Designing a minibinder against a Lactococcus IrrE-like protein

Our target is the IrrE N-terminal-like domain-containing protein from Lactococcus.

Here is the target sequence: MKSVQEILQETGCTIIWNHSNAKGLYIKELNCIYLSLDYEELETKSFLYHECGHLLSEDTKAQLKSVELKQERKANDFMIGACIDEVAPDYEDCPYLLTACEIISRFNLPEKLFDDITVAIKNYLVKHNWVS

And here is the starting minibinder: GISERRLPGRTMEFEYEGYPLRVTPAARARPGVPPANIEGIQPLVERYVRERDERDLAAIVRILRQVLEIYFQ

Backbone model:
């Protein structure tokens, strides 16, 4: 998977940092991501990864709620994968400790993503042959 | 409505539905330091994220376009 830094470099997307309770916002018209300065480092990374999911799909404001929910689901899927990719190397010698609870705790992710994160971890472990 | 005016020191002022906003250059241009301070936009962005009103998005785009054109060259 391309790194977020590679994605930003290749697309030319600009990050606009600002103090905000709003976590982040991708704006296709401007090719930019508005991102909050007011969160912890790993939380902020998860917000950036989420908005990069929108960037990769070139999402705009959806007119239909069903389209909006699909956009959000895809952005969350990208975020989950990026969060796992970031921390998984720490567990190469102990893959059984790489759990959805660990990912949620480290990035302060919403609990509702537990099942999605569990599936993504399984896919990562299979892809890397970490359990035989 | 959104209105805007340019002030000395590369400062921009905007007003949208009673929200006064100000954009000023950052004190230092360094890697990882934002080149501009965007005061007052926070409630508008928060409202847009919550309510998804197209007029709020258009105002955000107009403000951030000026930030990008003036400060992120």
């Amino acid at each position: 998977m391309k790194s977020v830094q590679e994605i930003l470099q290749e697309t030319g997307c600009t990050i606009i940092w600002n103090h905000s309770n709003a976590k982040g916002l991708y704006i296709k018209e401007l090719n930019c991501i508005y991102l909050s300065l007011d969160y912890e480092e790993l939380e902020t990374k998860s917000f950036l990864y989420h908005e990069c999911g929108h960037l990769l799909s070139e999402d705009t404001k959806a007119q239909l709620k069903s389209v909006e929910l699909k956009q959000e689901r895809k952005a969350n899927d990208f975020m989950i994968g990026a969060c796992i990719d970031e921390v998984a190397p720490d567990y190469e010698d102990c893959p059984y400790l790489l759990t959805a609870c660990e990912i949620i705790s480290r990035f302060n992710l919403p609990e509702k993503l537990f099942d999605d994160i569990t599936v993504a971890i399984k896919n990562y472990l299979v892809k890397h042959n970490w359990v035989s | 409505g959104i209105s805007e005016r340019r002030l000395p020191g590369r400062t921009m002022e905007f007003e949208y539905e009673g929200y006064p906003l100000r954009v000023t250059p950052a004190a230092r241009a360094r890697p990882g330091v934002p080149p501009a301070n965007i005061e007052g936009i926070q409630p508008l962005v928060e409202r847009y994220v919550r309510e998804r009103d197209e007029r709020d998005l258009a105002a955000i785009v107009r403000i951030l376009r000026q930030v990008l054109e003036i400060y992120f060259q």

Every structure and binding outcome we discuss is computed rather than measured.

Our first candidate combines I38Y, Y48D and V61F. In the starting binder, the backbone of Ile38 hydrogen-bonds to target Asn18, Tyr48 in the first helix rests on target Leu25, and Val61 in the second helix meets target Glu29 and Leu30. Compared with the start, predicted binding is far worse. No reliable bound arrangement emerges, and we cannot single out a culprit.

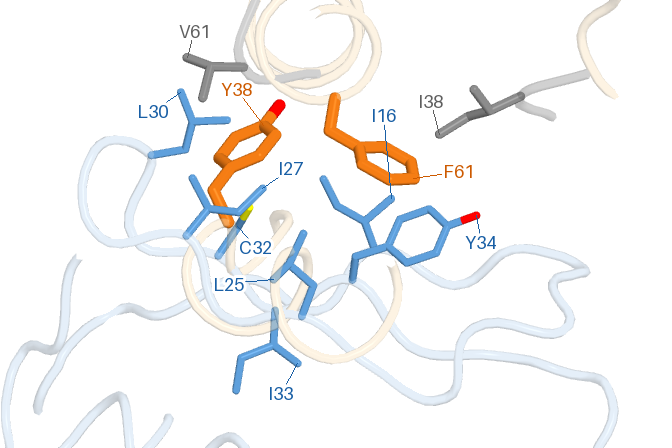
V61F and I38Y are laid onto the earlier pose, with old side chains gray, new ones orange, and target residues, including Ile16, Leu30 and Tyr34, blue. The close-ups each come from a single predicted structure, whose polar contacts are dashed; the text goes by what most predictions agree on, which may be fewer bonds.

Now take Y48L alone, replacing the binder tyrosine that lies against target Leu25. With it in place, the target is predicted to be engaged far more weakly, and the binder cannot be placed with confidence. Leucine is hydrophobic too, so this site probably needs something more, perhaps tyrosine's reach, flat ring or hydroxyl.

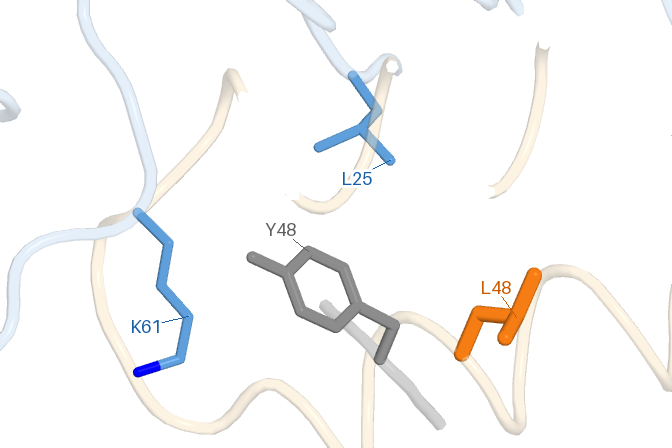
Y48L is laid onto the earlier pose beside target Leu25 and Lys61.

Next is I41M, in the first helix, where isoleucine touches target Tyr34. Here's the deal with this candidate: it is predicted to bind better, and it becomes the current lead. Methionine only grazes target Asn18 and Tyr34. A flexible, unbranched chain may fit more comfortably, but the contacts don't explain the gain.

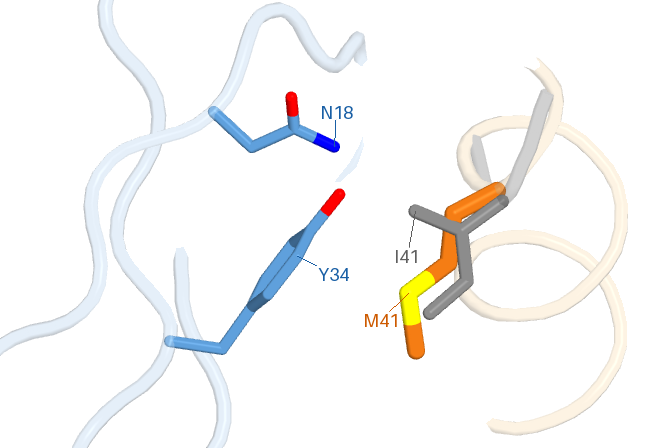
I41M is shown with target Asn18 and Tyr34.

Consider Y48F, V61Y and L68M together. Binder Tyr48 covers target Leu25, binder Val61 meets target Glu29 and Leu30, and binder Leu68, in the second helix, nestles among target Thr14, Ile16, Leu30 and Cys32. These substitutions severely compromise predicted affinity, leaving no trustworthy pose. The missing hydroxyl at 48, the bulk at 61 or the new shape at 68 could each contribute.

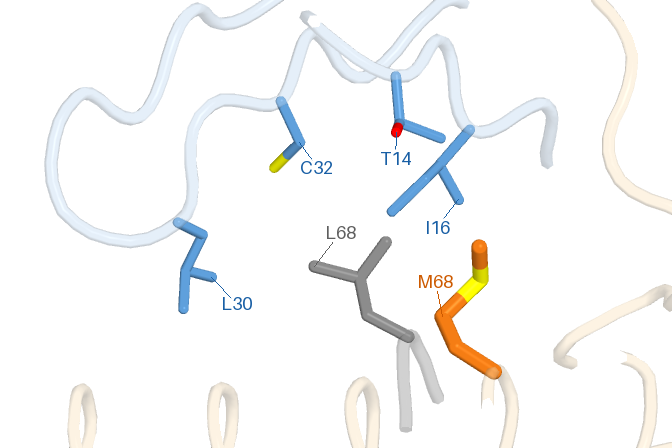
L68M appears among target Thr14, Ile16, Leu30 and Cys32.

N37E puts a negative charge on the binder's fourth strand, where Asn37 has no lasting target contact. Introduce it and what you get is a steep decline in predicted binding. The glutamate lies against target Trp17 and Leu37, while the second helix loses contacts with target Ile16 and Cys32. Holding a carboxylate against nonpolar side chains plausibly costs it favorable interactions with water.

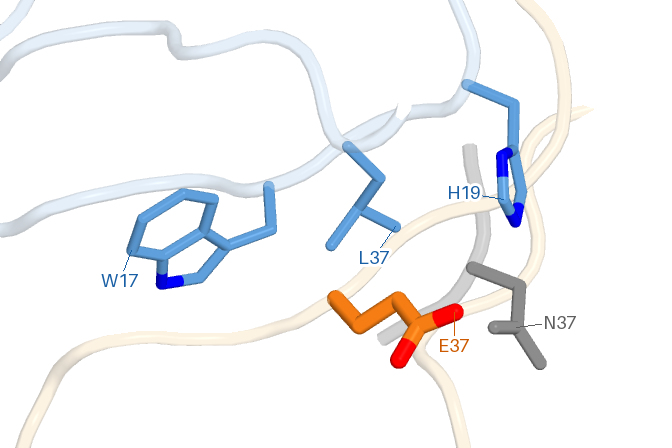
N37E is shown near target Trp17, His19 and Leu37, with the old binder laid onto the new pose.

In the loop before that strand, P34M replaces a proline resting on target Trp17. Set against the current lead, its modelled binding is much worse. Methionine still touches that tryptophan, but binder Leu68 loses target Cys32. Proline restricts the backbone, so one possibility is that the loop loosens and methionine offers nothing in return.

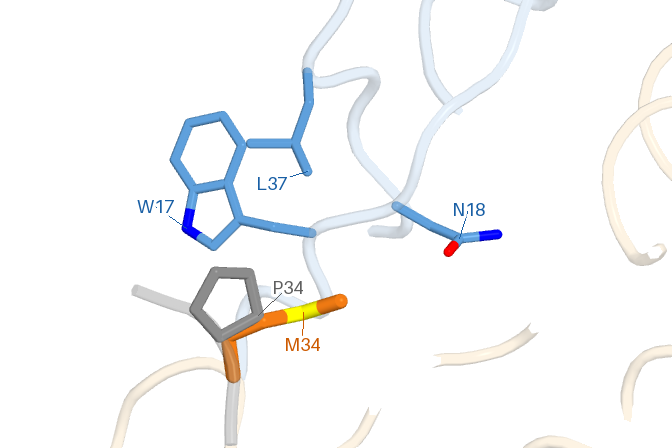
P34M appears with target Trp17, Asn18 and Leu37.

V45I adds a carbon to a first-helix residue that sits against target Tyr34. With it in place, the target is expected to be engaged better, and this candidate, which also carries I41M, becomes the current lead. Isoleucine keeps the tyrosine contact. Binder Val67 and Tyr71 now reach target Ile16, the latter also touching target Thr14, while binder Leu68 and Phe72 give up some packing. The larger side chain may fill its space better and resettle the helices.

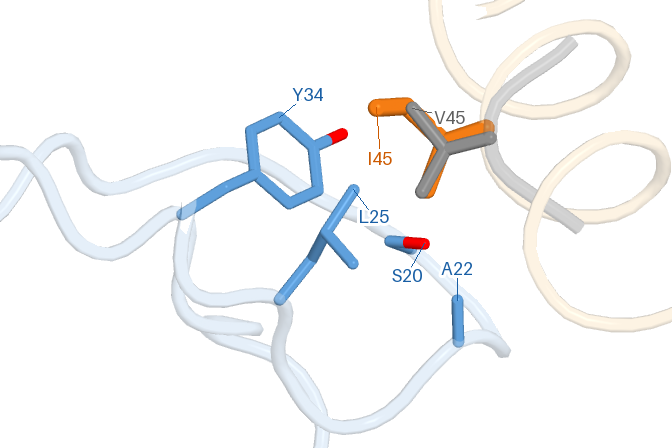
V45I is shown among target Ser20, Ala22, Leu25 and Tyr34.

R52D reverses a charge in the loop between the helices, where arginine just brushes target Leu25 and Lys61. The story here is that it is predicted to bind far worse. Aspartate does form a salt bridge with target Lys61, but packing against target Ile16, Asn18 and Tyr34 is lost elsewhere. The new charge pair may pull the binder away from more valuable contacts.

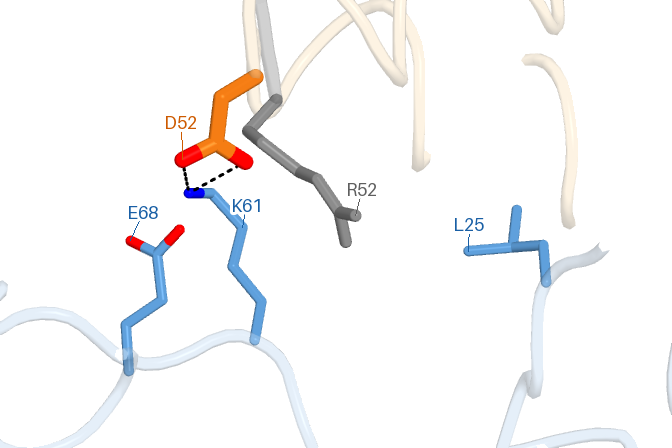
R52D appears beside target Leu25, Lys61 and Glu68.

M41H replaces the methionine that, in the current lead, leans on target Tyr34. This substitution sharply reduces computed affinity. Histidine touches target Asn18 and Tyr34 and hydrogen-bonds to the latter. However, binder Glu46 loses a hydrogen bond to target Asn21, and binder Leu64 trades target Ile16 and Tyr34 for Leu30. A rigid polar ring seems to fit here less well than an aliphatic chain.

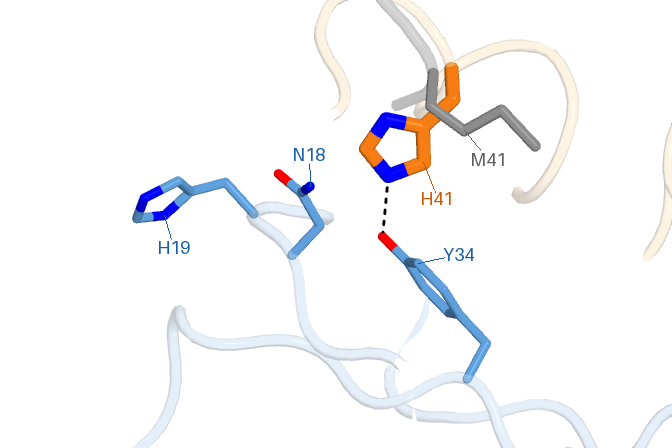
M41H is shown with target Asn18, His19 and Tyr34.

A26S adds a hydroxyl to a binder loop residue with no persistent target contact. Make this change and you get a large drop in predicted binding. Serine also stays clear of the target, while distant contacts rearrange, including loss of the salt bridge between binder Arg65 and target Glu29. Nothing local explains the result.

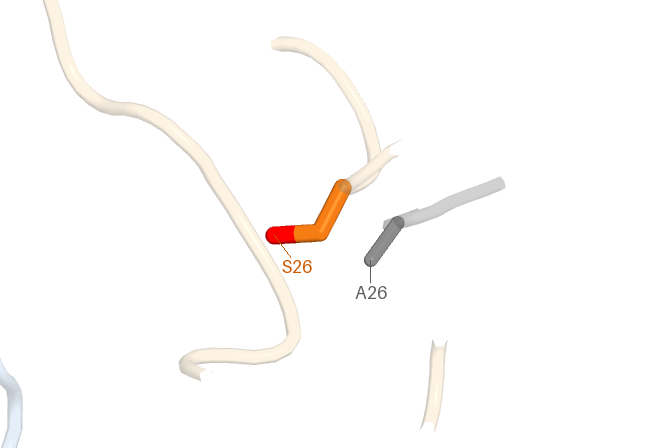
A26S is shown with no target residue close enough to draw.

Now we combine P35T, A36I and M41I. Binder Pro35 and Ala36, on the fourth strand, have no stable target contacts, and binder Met41 rests on target Tyr34. Weighed against the current lead, this candidate is predicted to bind better, so we carry all three substitutions forward with V45I.

The pose shifts. Binder Thr35 meets target Ile15, while binder Ile36 lies against target Ile16 and makes backbone-to-backbone hydrogen bonds with target Ile15 and Trp17, as paired strands do. The restored Ile41 only skims target Asn18 and Tyr34. The binder's preceding loop gains hydrogen bonds to target Gln5 and Gln9, although its Pro34 leaves target Trp17. Threonine and isoleucine favor extended backbones, so better strand pairing is a plausible reason, but no single substitution can take the credit.

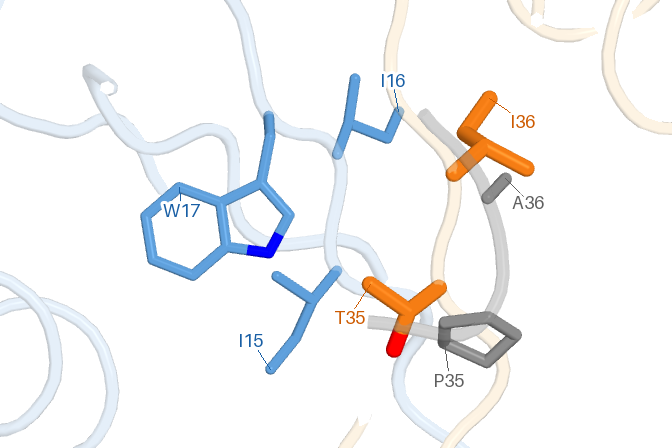
A36I and P35T are shown along target Ile15, Ile16 and Trp17, with the old binder laid onto the new pose.

T35I makes the strand residue touching target Ile15 fully nonpolar. With it in place, the target is predicted to be engaged about as well as by the current lead, which we keep. Isoleucine reaches target Trp17 as well, but binder Ile38 loses its backbone pairing with that residue. The gains and losses may cancel.

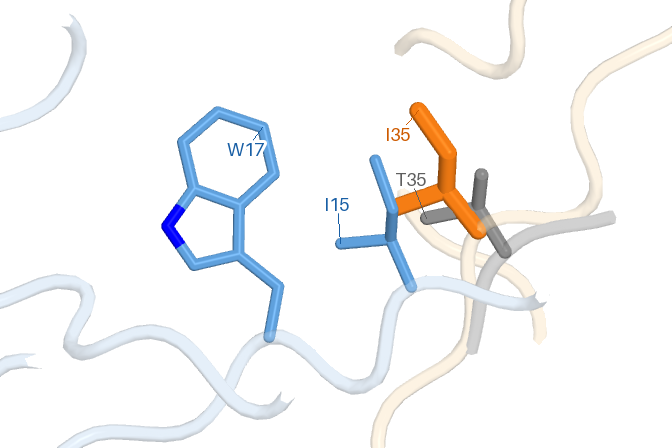
T35I appears against target Ile15 and Trp17.

Next come P34I, R52Q and V61W. Binder Pro34 now touches target Thr14 and pairs with the backbone of target Ile15, binder Arg52 grazes target Leu25 and Lys61, and binder Val61 sits on target Glu29 and Leu30. Here's how it comes out: this candidate is expected to bind far worse. It has no dependable pose, like both earlier candidates with an aromatic residue at 61. That suggests crowding, though other substitutions are present each time.

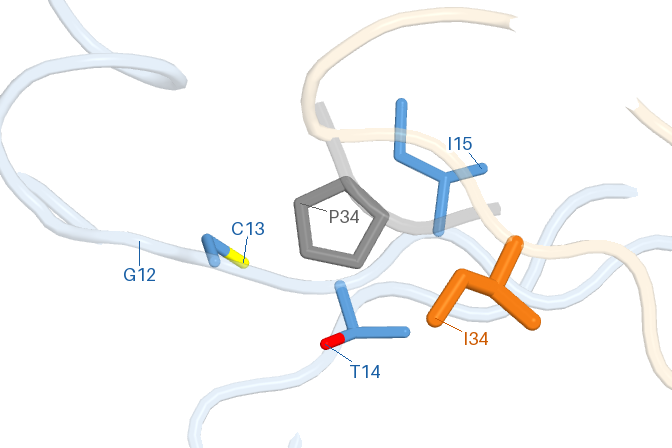
P34I is shown near target Gly12, Cys13, Thr14 and Ile15.

N37R places a positive charge on the strand, where asparagine lightly contacts target Trp17. The substitution leaves predicted affinity about the same and is not kept. Arginine lies along target Trp17 and Leu37 and hydrogen-bonds to target His19. A long cationic side chain may suit the tryptophan ring better than glutamate does, although glutamate's result comes from an earlier pose.

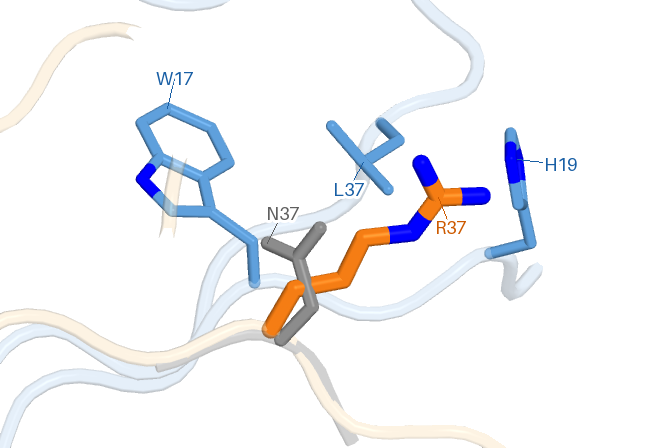
N37R appears with target Trp17, His19 and Leu37.

I36M alters the strand residue that covers target Ile16 and pairs with target Ile15 and Trp17. Introduce it and you get no real shift in modelled binding, so the current lead stays. Methionine preserves both the packing and the backbone hydrogen bonds, suggesting that branching is not essential here.

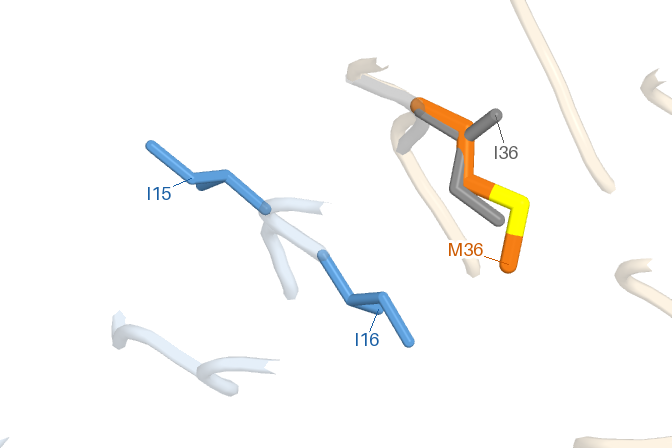
I36M is shown beside target Ile15 and Ile16.

Take V33T, E46V and L57F. The binder's loop residue Val33 rests on target Leu8 and Ile15. Its Glu46 touches target Ser20 and Asn21, hydrogen-bonding to the latter's backbone, and its Leu57 skims target Ile27, Glu29 and Lys61. Compared with the current lead, predicted binding is worse. Phenylalanine packs more fully against those same neighbors, but binder Thr33 and Val46 make only glancing contact, and hydrogen bonds to target Gln5 disappear. Those losses probably outweigh the added packing.

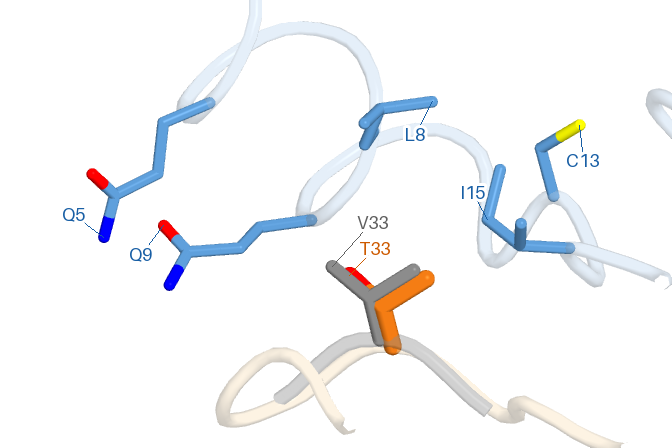
V33T appears among target Gln5, Leu8, Gln9, Cys13 and Ile15.

L64M changes a second-helix leucine that contacts target Leu30. With it in place, computed engagement roughly matches the current lead, which stands. Methionine holds the same contact, although binder Arg65 slips off target Leu30. Either hydrophobic chain appears adequate.

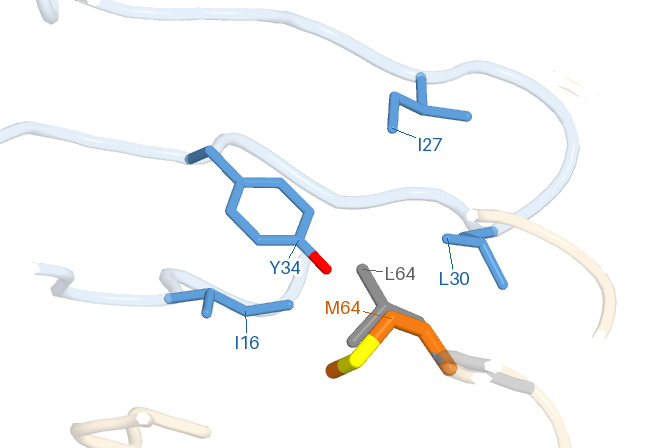
L64M is shown with target Ile16, Ile27, Leu30 and Tyr34.

Now consider E15T, A26S and P34R. Binder Glu15, on the second strand, has no regular target contact, binder Ala26 brushes target Trp17, and binder Pro34 meets target Thr14 and Ile15. The upshot is that this candidate is predicted to bind about the same, and we leave it aside. Contacts at 15 and 26 are unchanged. Arginine retains proline's contacts and adds a hydrogen bond to target Thr14, perhaps offsetting lost rigidity. The earlier A26S penalty may depend on the pose, or be masked here.

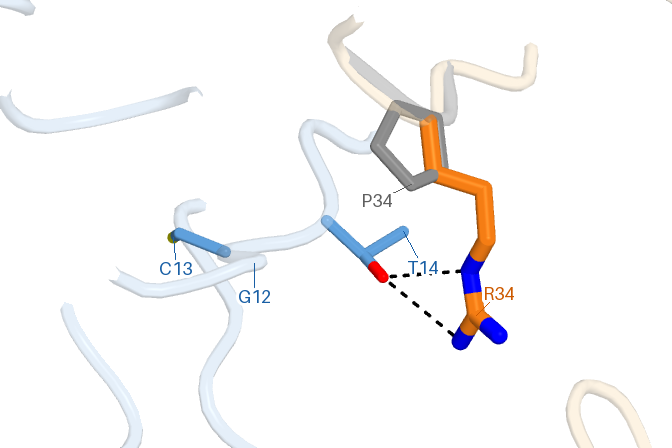
P34R appears near target Gly12, Cys13 and Thr14.

Q42D shortens and charges a first-helix residue that lies against target Ser20. This substitution spares predicted affinity without improving it, so the current lead remains. Aspartate makes only faint contact with target Asn18, His19, Ser20 and Tyr34, while binder Glu46 gains a hydrogen bond to target Ser20, which may compensate.

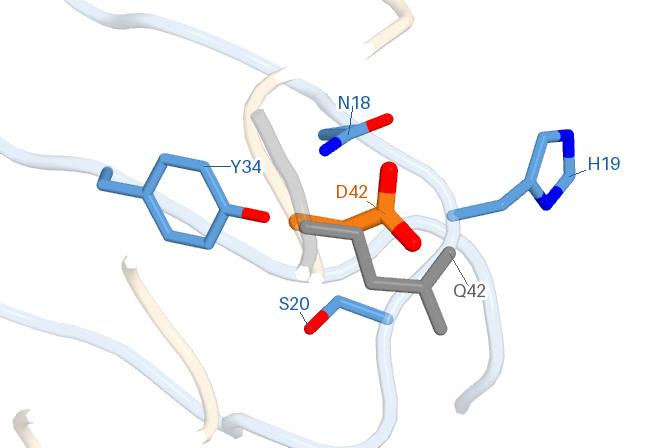
Q42D is shown with target Asn18, His19, Ser20 and Tyr34.

The best design overall carries P35T, A36I and V45I, with position 41 back at isoleucine. Its interface is confidently modelled, and it is predicted to bind far better than the start.

Here is its sequence: GISERRLPGRTMEFEYEGYPLRVTPAARARPGVPTINIEGIQPLIERYVRERDERDLAAIVRILRQVLEIYFQ

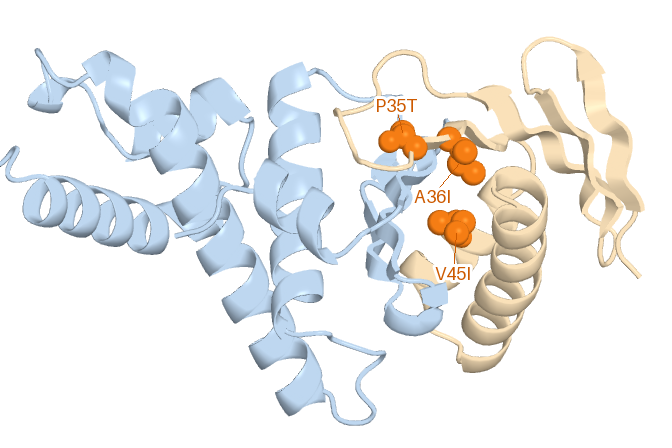
The whole final complex shows the target in pale blue and the binder in pale orange, with side chains that differ from the start as orange spheres.

So what does this target want? The predictions favor a binder strand whose backbone, at positions 34, 36 and 38, pairs with target Ile15 and Trp17. Threonine or isoleucine suits position 35, and isoleucine or methionine at 36 covers target Ile16. In the favored design, the preceding loop sets nonpolar Val33 against target Leu8 and Ile15 and hydrogen-bonds to target Gln5 and Gln9.

On the binder's helices, the predictions favor isoleucine at 45 against target Tyr34, an aliphatic residue at 41, and tyrosine at 48 against target Leu25. Valine at 61 and leucine or methionine at 64 cover target Leu30, while leucine at 68 meets target Ile16. Polar residues complete the interface, with binder Glu46, Glu54 and Arg65 hydrogen-bonding to target Asn21, Gln63 and Glu29, respectively.

In the settings tried, the predictions disfavor leucine at binder position 48, histidine at 41, methionine at 34, acidic residues at 37 and 52, and serine alone at 26. Aromatics at 61 are suspect, though never tested alone. Above all, they favor preserving the strand pairing and snug hydrophobic packing, since a new salt bridge or hydrogen bond can come with a poorer fit overall.